Substitutions at the interface between a minibinder and a DUF3368 protein

An arginine stood among exposed leucines on one helix of the target, a bacterial DUF3368 domain-containing protein, offering both a positive charge and a long aliphatic flank. An 83-residue minibinder was modelled across this site, making most of its contacts through its first helix.

Target sequence: MAERRWVINASPLILLGKVNLLDLLPRITSDLLIPPAVVEVVQGGLKDDPARNWLSRATPFFMTTAPALHPTVAAWNLGKGETEVISYAVRSVEYTVIIDDLAARNCALSMGVSTQGTLGVLLLLKKDGLLERVMPFVEDLQSRGMRIDSSLVARIGMLAGEDVG

Starting binder sequence: EEEEEEEEEEEEDEEDRRILQMIAEYGIELYEVYKAKDKKITKEELREEVREKFKELQKEHGENIKKDLLKKLLEFVDRLVEQ

Computed backbone of the complex, before any changes:
Amino acid sequence: MAERRWVINASPLILLGKVNLLDLLPRITSDLLIPPAVVEVVQGGLKDDPARNWLSRATPFFMTTAPALHPTVAAWNLGKGETEVISYAVRSVEYTVIIDDLAARNCALSMGVSTQGTLGVLLLLKKDGLLERVMPFVEDLQSRGMRIDSSLVARIGMLAGEDVG
Amino acid sequence: EEEEEEEEEEEEDEEDRRILQMIAEYGIELYEVYKAKDKKITKEELREEVREKFKELQKEHGENIKKDLLKKLLEFVDRLVEQ
């Protein structure tokens, strides 16, 4: 089992919740941080949002430590959750930031912080034997309105060994 | 007349910025999914993917896209892989 240390933003939580994969997070990471600003964003969602429901019952599996904000990260004027996520990882470089937003990824890149998006998490779940197939979840996310480049979808299928033609 | 010309130039710059953003996002996401599979995408492989995406979008938007946009994207790709 790989030892992964993640600090995760709201978008990946919400998207993984929509496809009912959040209960697999404790099996793929041994150290999951969800900063208070991210918890706040998810809790502000609709009452029946799967990520909101997951947060209420999954508290034993994650930490909510509030990071000291990094001034350089704050200067990027990202969302509060994104600022907390990246600020934490800048001071704890062993953590990977799980994040989807382009500007936030660019900020993390400029600070030497490792990032991974929701689609990468799907591939990691399969690598760890927790999913038999990735592509049905990619297609499910697309059907729910996630815009994913068609060339990227094809590449994910190839990387997963699930070519669809 | 001068205002009309400036307005057209600003619209072209805004479209170039959107195209830059779309292709940069594609490049970062490709890099990340390869990393998730413990596969190192080479600089040359990622550059080629970005060139192909640029050509695809160029066909959609005609030849109005500034030529130096591709240079900026390839420099970005180089920095991404060298990290």

All structures and effects described here were computed by predicting and comparing complexes, and none was measured. Each mutant of the binder was judged against the reference, the best design up to that point.

The first mutant changed Tyr26 to Leu and Tyr34 to His. Tyr26 had rested against the target's Asp149, Ser151 and Leu152, while Tyr34 hydrogen-bonded to its Arg155 and touched Leu159. Introduced into the starting design, the pair produced a large loss in predicted binding. No reliable complex emerged, perhaps because the smaller side chains covered this surface poorly.

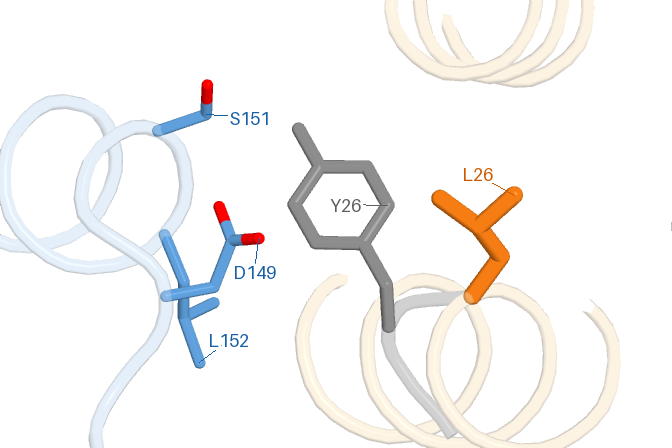
Tyr26 to Leu, overlaid on the reference pose, with the old side chain gray, the new one orange and target Asp149, Ser151 and Leu152 blue. Here and below, any dashes link polar atoms that lie close in one sampled model; some don't hold up in repeat predictions, and the text doesn't count them.

Glu25 to Trp, Tyr34 to Trp and Ala36 to Asn altered the same Arg155 partner, along with residues touching target Leu102 (Glu25) and Gly120 and Leu124 (Ala36). This variant was predicted to bind far worse and could not be placed with confidence. All three side chains grew, so crowding was plausible.

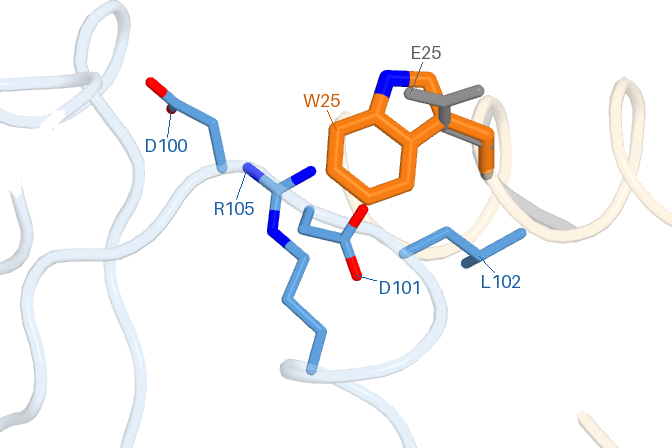
Glu25 to Trp, overlaid on the reference pose, near target Asp100, Asp101, Leu102 and Arg105.

Leu30 to Asp and Lys37 to Ile replaced a leucine lying against target Arg155 and a lysine against target Leu123 and Leu159. The combination was computed to be strongly unfavorable for binding, and its pose was uncertain. Aspartate can pair with arginine, but nonpolar contact may have mattered more here.

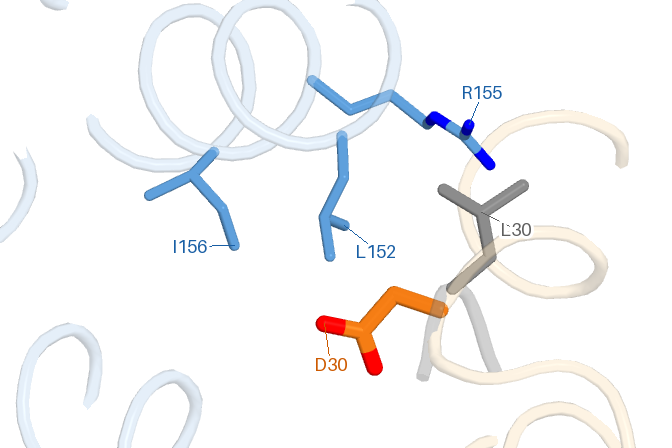
Leu30 to Asp near target Leu152, Arg155 and Ile156.

The next mutant combined Ala24 to His, Glu32 to His, Ala36 to Val and Leu80 to Ala. Glu32 had formed a salt bridge with target Arg105 and hydrogen bonds along the target's Thr115 to Gly117 loop. Ala24 grazed target Leu102, Ala36 faced target Gly120, and Leu80 touched target Leu109. The model suggested much lower affinity. Without a dependable pose, the loss could not be assigned to any one substitution.

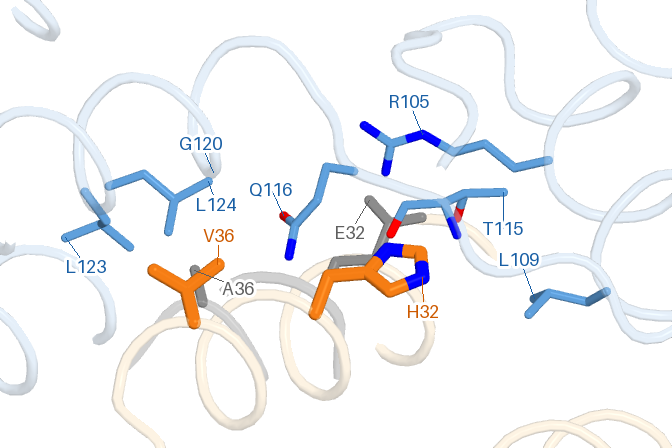
Glu32 to His and Ala36 to Val near target Arg105, Thr115, Gly120 and Leu124.

Tyr26 to Trp, Lys35 to Glu and Asp38 to Glu affected, respectively, the contact around target Leu152, a hydrogen bond to the backbone of target Thr115 and a salt bridge with target Lys127. The upshot was far worse predicted binding. Glu38 kept the bridge, but Glu35 made no lasting contact, Trp26 exchanged target Asp149 for Arg155, and binder Gln21 and Glu25 left target Leu102. The helix may have shifted.

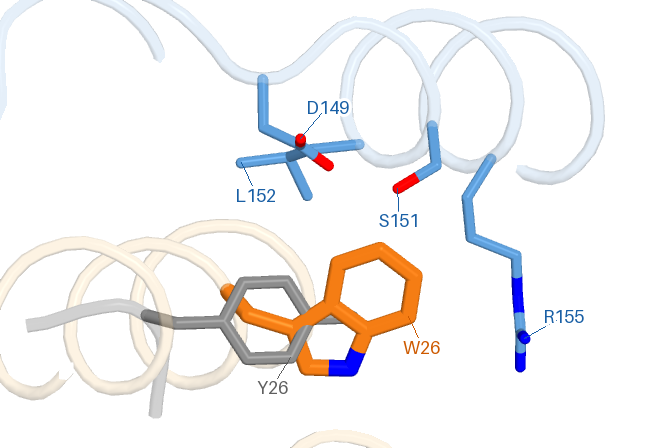
Tyr26 to Trp near target Asp149, Ser151, Leu152 and Arg155.

Glu32 to Gly removed the side chain bonded to the target loop, and Val33 to Asn replaced one nestled against target Leu123, Ile156 and Leu159. Together they produced a large loss in modelled binding, leaving no credible pose. Burying an amide among hydrocarbons is generally costly, which offered one explanation.

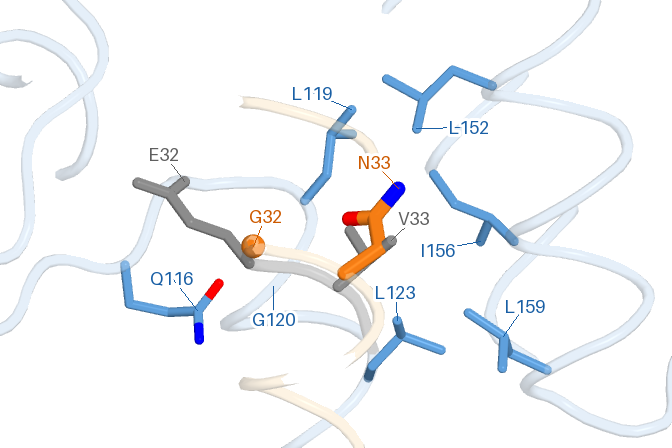
Val33 to Asn and Glu32 to Gly, overlaid on the reference pose, near target Gln116, Leu123, Ile156 and Leu159.

Glu32 to Tyr and Lys35 to Gln changed both residues that hydrogen-bonded to target Thr115. The variant was predicted to bind worse. Tyr32 lay against target Arg105 and Thr115 and kept its backbone bond to Gln116, but the other polar contacts of both positions vanished. Binder Val33 also lost target Ile156, suggesting that the ring might have hindered close seating.

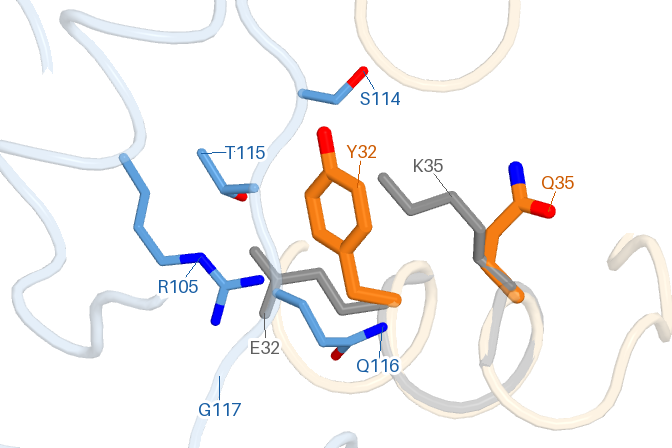
Glu32 to Tyr and Lys35 to Gln near target Arg105, Thr115 and Gln116.

Gln21 to Asp and Ile28 to Tyr replaced residues touching target Leu102 and Arg105, respectively. The pair was favorable for predicted binding, and this mutant became the reference. Asp21 retained the old contact, whereas Tyr28 spanned target Leu102, Arg105 and Leu109 and hydrogen-bonded to the Arg105 backbone. That wider coverage may have contributed, although the two substitutions were not separated.

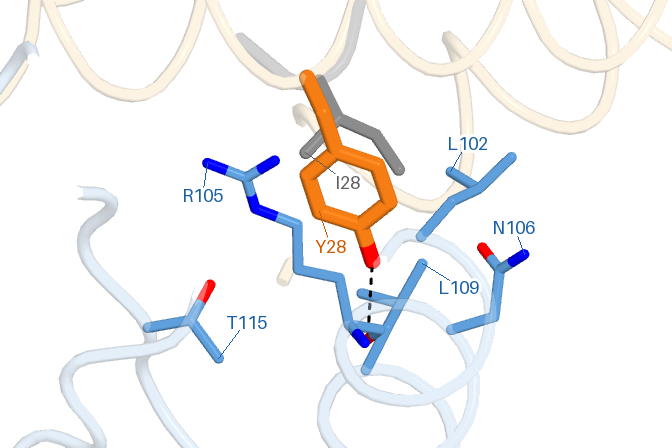
Ile28 to Tyr near target Leu102, Arg105, Asn106 and Leu109.

Glu29 to Gln and Asp38 to Arg altered the salt-bridge partners of target Arg105 and Lys127. The model put affinity far below that of the new reference. Gln29 reached target Leu119 and the Arg147 backbone, but both bridges were gone and Arg38 set a positive charge beside Lys127. Poorer charge complementarity was the likely cause.

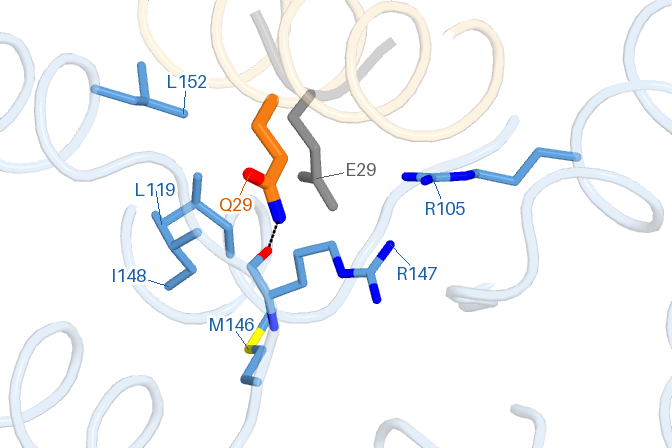
Glu29 to Gln near target Arg105, Leu119, Arg147 and Leu152.

Asp13 to Thr, Glu25 to Thr and Gln83 to Asn came next. Asp13 had no stable partner, Glu25 now only brushed target Leu102, and Gln83 touched target Leu109. In short, predicted binding was about the same, and the reference was retained. These contacts scarcely changed, and a new hydrogen bond from Tyr28 to target Asn106 brought no evident benefit.

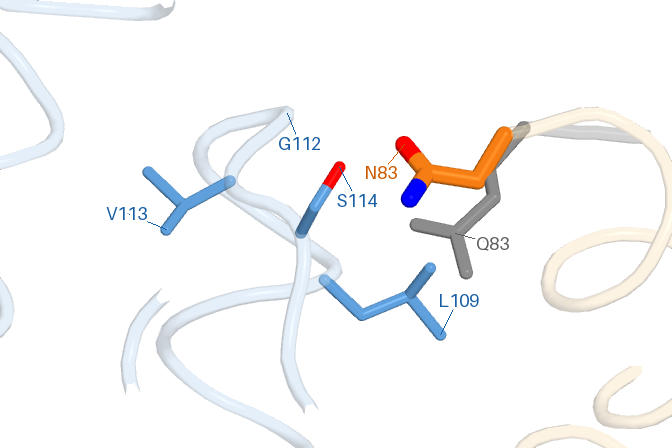
Gln83 to Asn near target Leu109.

Val33 to Leu was accompanied by Glu63 to Val and Asp68 to Gly, both outside the interface. Val33 had contacted target Leu119, Leu123, Ile156 and Leu159. Introduced into the reference, the set produced a gain in predicted binding, and all three were carried forward. Leu33 traded target Leu159 for Leu152 and possibly filled the hydrophobic patch better, though indirect effects of the other two could not be excluded.

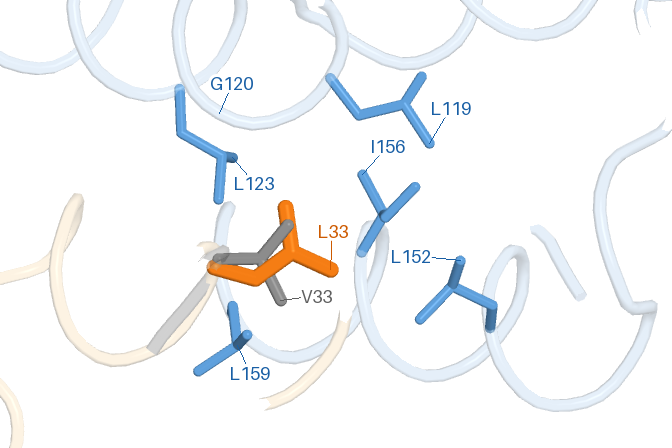
Val33 to Leu among target Leu119, Leu123, Leu152, Ile156 and Leu159.

Glu32 to Gly was then paired with Lys37 to Ala. Glu32 still engaged target Arg105 and the loop, while Lys37 touched target Leu123 and Leu159 and bonded to the latter's backbone. The variant was predicted to bind about as well and was not adopted. Gly32 kept only the backbone bond to target Gln116, Ala37 touched Leu159, and binder Lys35 released target Thr115. The lost polar contacts apparently contributed little overall, perhaps because water competed for them.

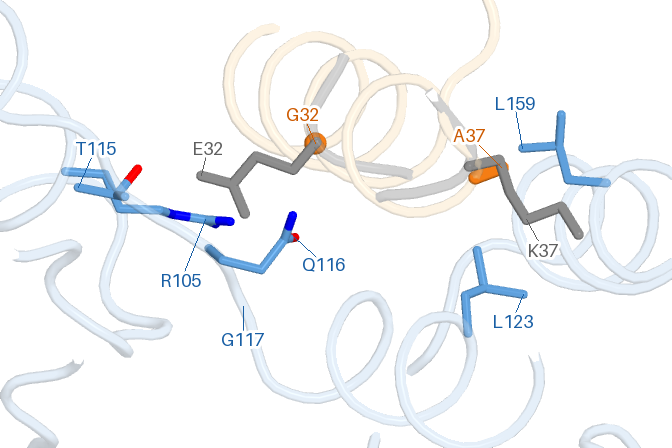
Glu32 to Gly and Lys37 to Ala near target Arg105, Gln116, Leu123 and Leu159.

Glu29 to Asp and Gln83 to Asn shortened two side chains, the first contacting target Arg105 and Leu152 near the like-charged Asp100, the second touching target Leu109. The pair was neutral for modelled binding, so the reference stood. Asp29 avoided Asp100, but the salt bridge and packing were preserved, which probably explained the similarity.

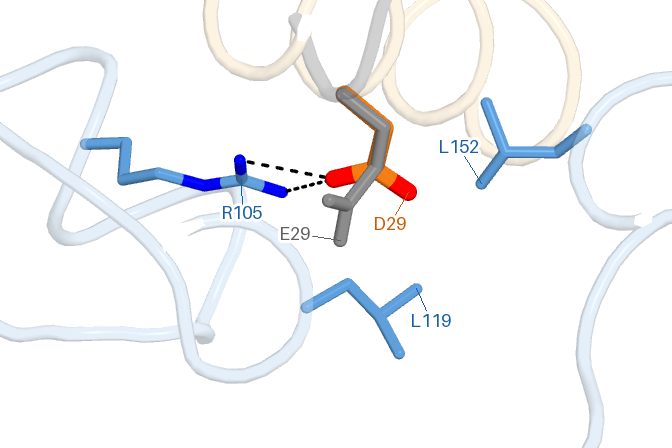
Glu29 to Asp near target Arg105, Leu119 and Leu152.

Glu29 to Lys, Glu32 to Leu and Glu56 to Lys replaced both acids paired with target Arg105 and another that skimmed target Ser151. The model suggested that affinity fell sharply, and it gave no trustworthy pose. Arg105 would have lost its acidic partners and gained a positive neighbour, a plausible source of repulsion.

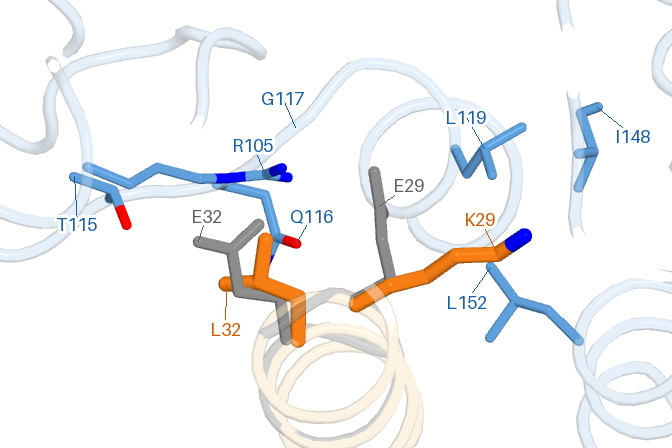
Glu29 to Lys and Glu32 to Leu, overlaid on the reference pose, near target Arg105, Gln116 and Leu152.

Glu25 to Ile and Tyr28 to Gln changed a marginal contact with target Leu102 and the ring lying across target Leu102, Arg105, Asn106 and Leu109. The result was much worse predicted binding. Ile25 settled against Leu102, but Gln28 reached only Arg105, supporting the inference that the ring's coverage mattered.

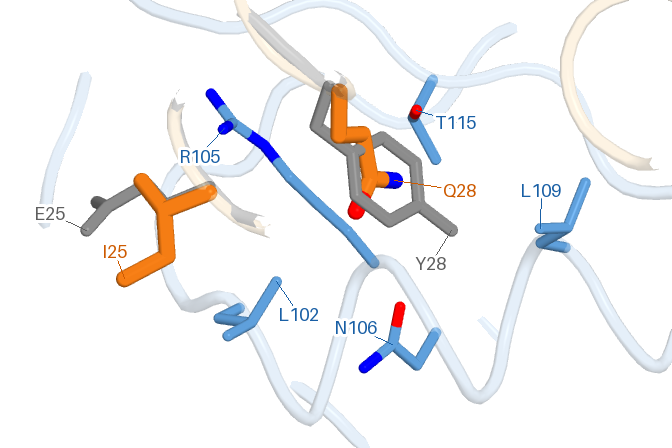
Tyr28 to Gln and Glu25 to Ile near target Leu102, Arg105, Asn106 and Leu109.

Asp21 to Met, Tyr28 to Ser, Leu30 to Glu and Glu32 to Arg involved contacts with the target's Leu102 to Leu109 stretch, its Arg155 and its loop. In the reference, they produced a large loss in computed binding, with no well-defined complex. Removal of the ring, a charge at position 30 and an arginine facing target Arg105 could each have contributed.

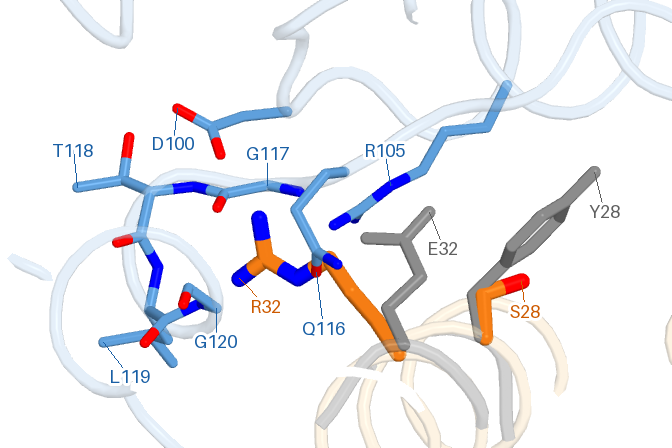
Glu32 to Arg and Tyr28 to Ser, overlaid on the reference pose, near target Asp100, Arg105 and Gln116.

Glu29 to Asp, Glu32 to Gly and Lys37 to Ala revisited the partners of target Arg105 and Leu159, together with Arg79 to Gln at a position that grazed target Leu109. This variant was predicted to bind better and became the reference. Asp29 held the salt bridge, Gly32 the backbone bond and Ala37 the Leu159 contact, while Gln79 rested on Leu109. The first three substitutions had appeared in neutral mutants, so the gain may have arisen from Gln79 or from the combination.

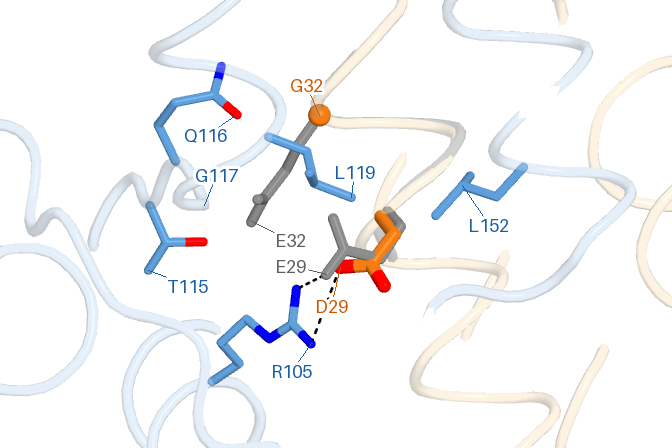
Glu32 to Gly and Glu29 to Asp near target Arg105, Thr115, Gln116 and Leu152.

That mutant was the best overall, with a confidently modelled interface and far better predicted binding than the start. It carried Asp21, Tyr28, Asp29, Gly32, Leu33, Ala37, Val63, Gly68 and Gln79.

Final binder sequence: EEEEEEEEEEEEDEEDRRILDMIAEYGYDLYGLYKAADKKITKEELREEVREKFKELQKEHGVNIKKGLLKKLLEFVDQLVEQ

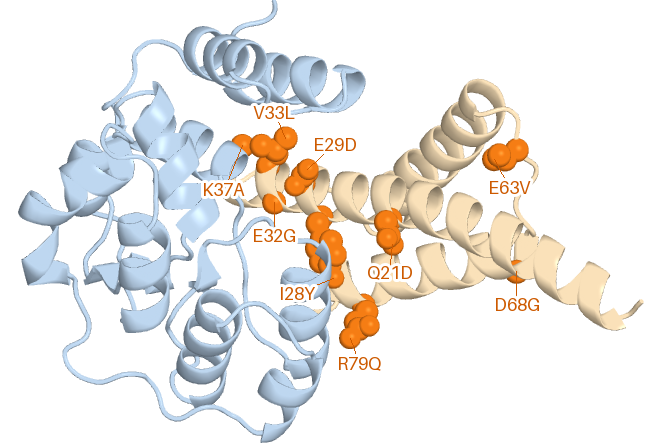
The final complex, with the target pale blue, the binder pale orange and side chains differing from the start as orange spheres.

Taken together, the predictions favored a binder helix with tyrosine at 28 covering the target from Leu102 to Leu109, an acid at 29 pairing with target Arg105, and leucine at 33 among target Leu119, Leu123, Leu152 and Ile156. Binder Tyr26, Leu30, Tyr34, the small Ala36 and the acidic Asp38 appeared worth preserving, although each was changed only alongside other residues. Small side chains sufficed at 32 and 37. The predictions disfavored mutants that placed bulky replacements at 32, smaller polar residues at 28, acids at 30, an amide at 33, or positive charges opposite target Arg105 and Lys127.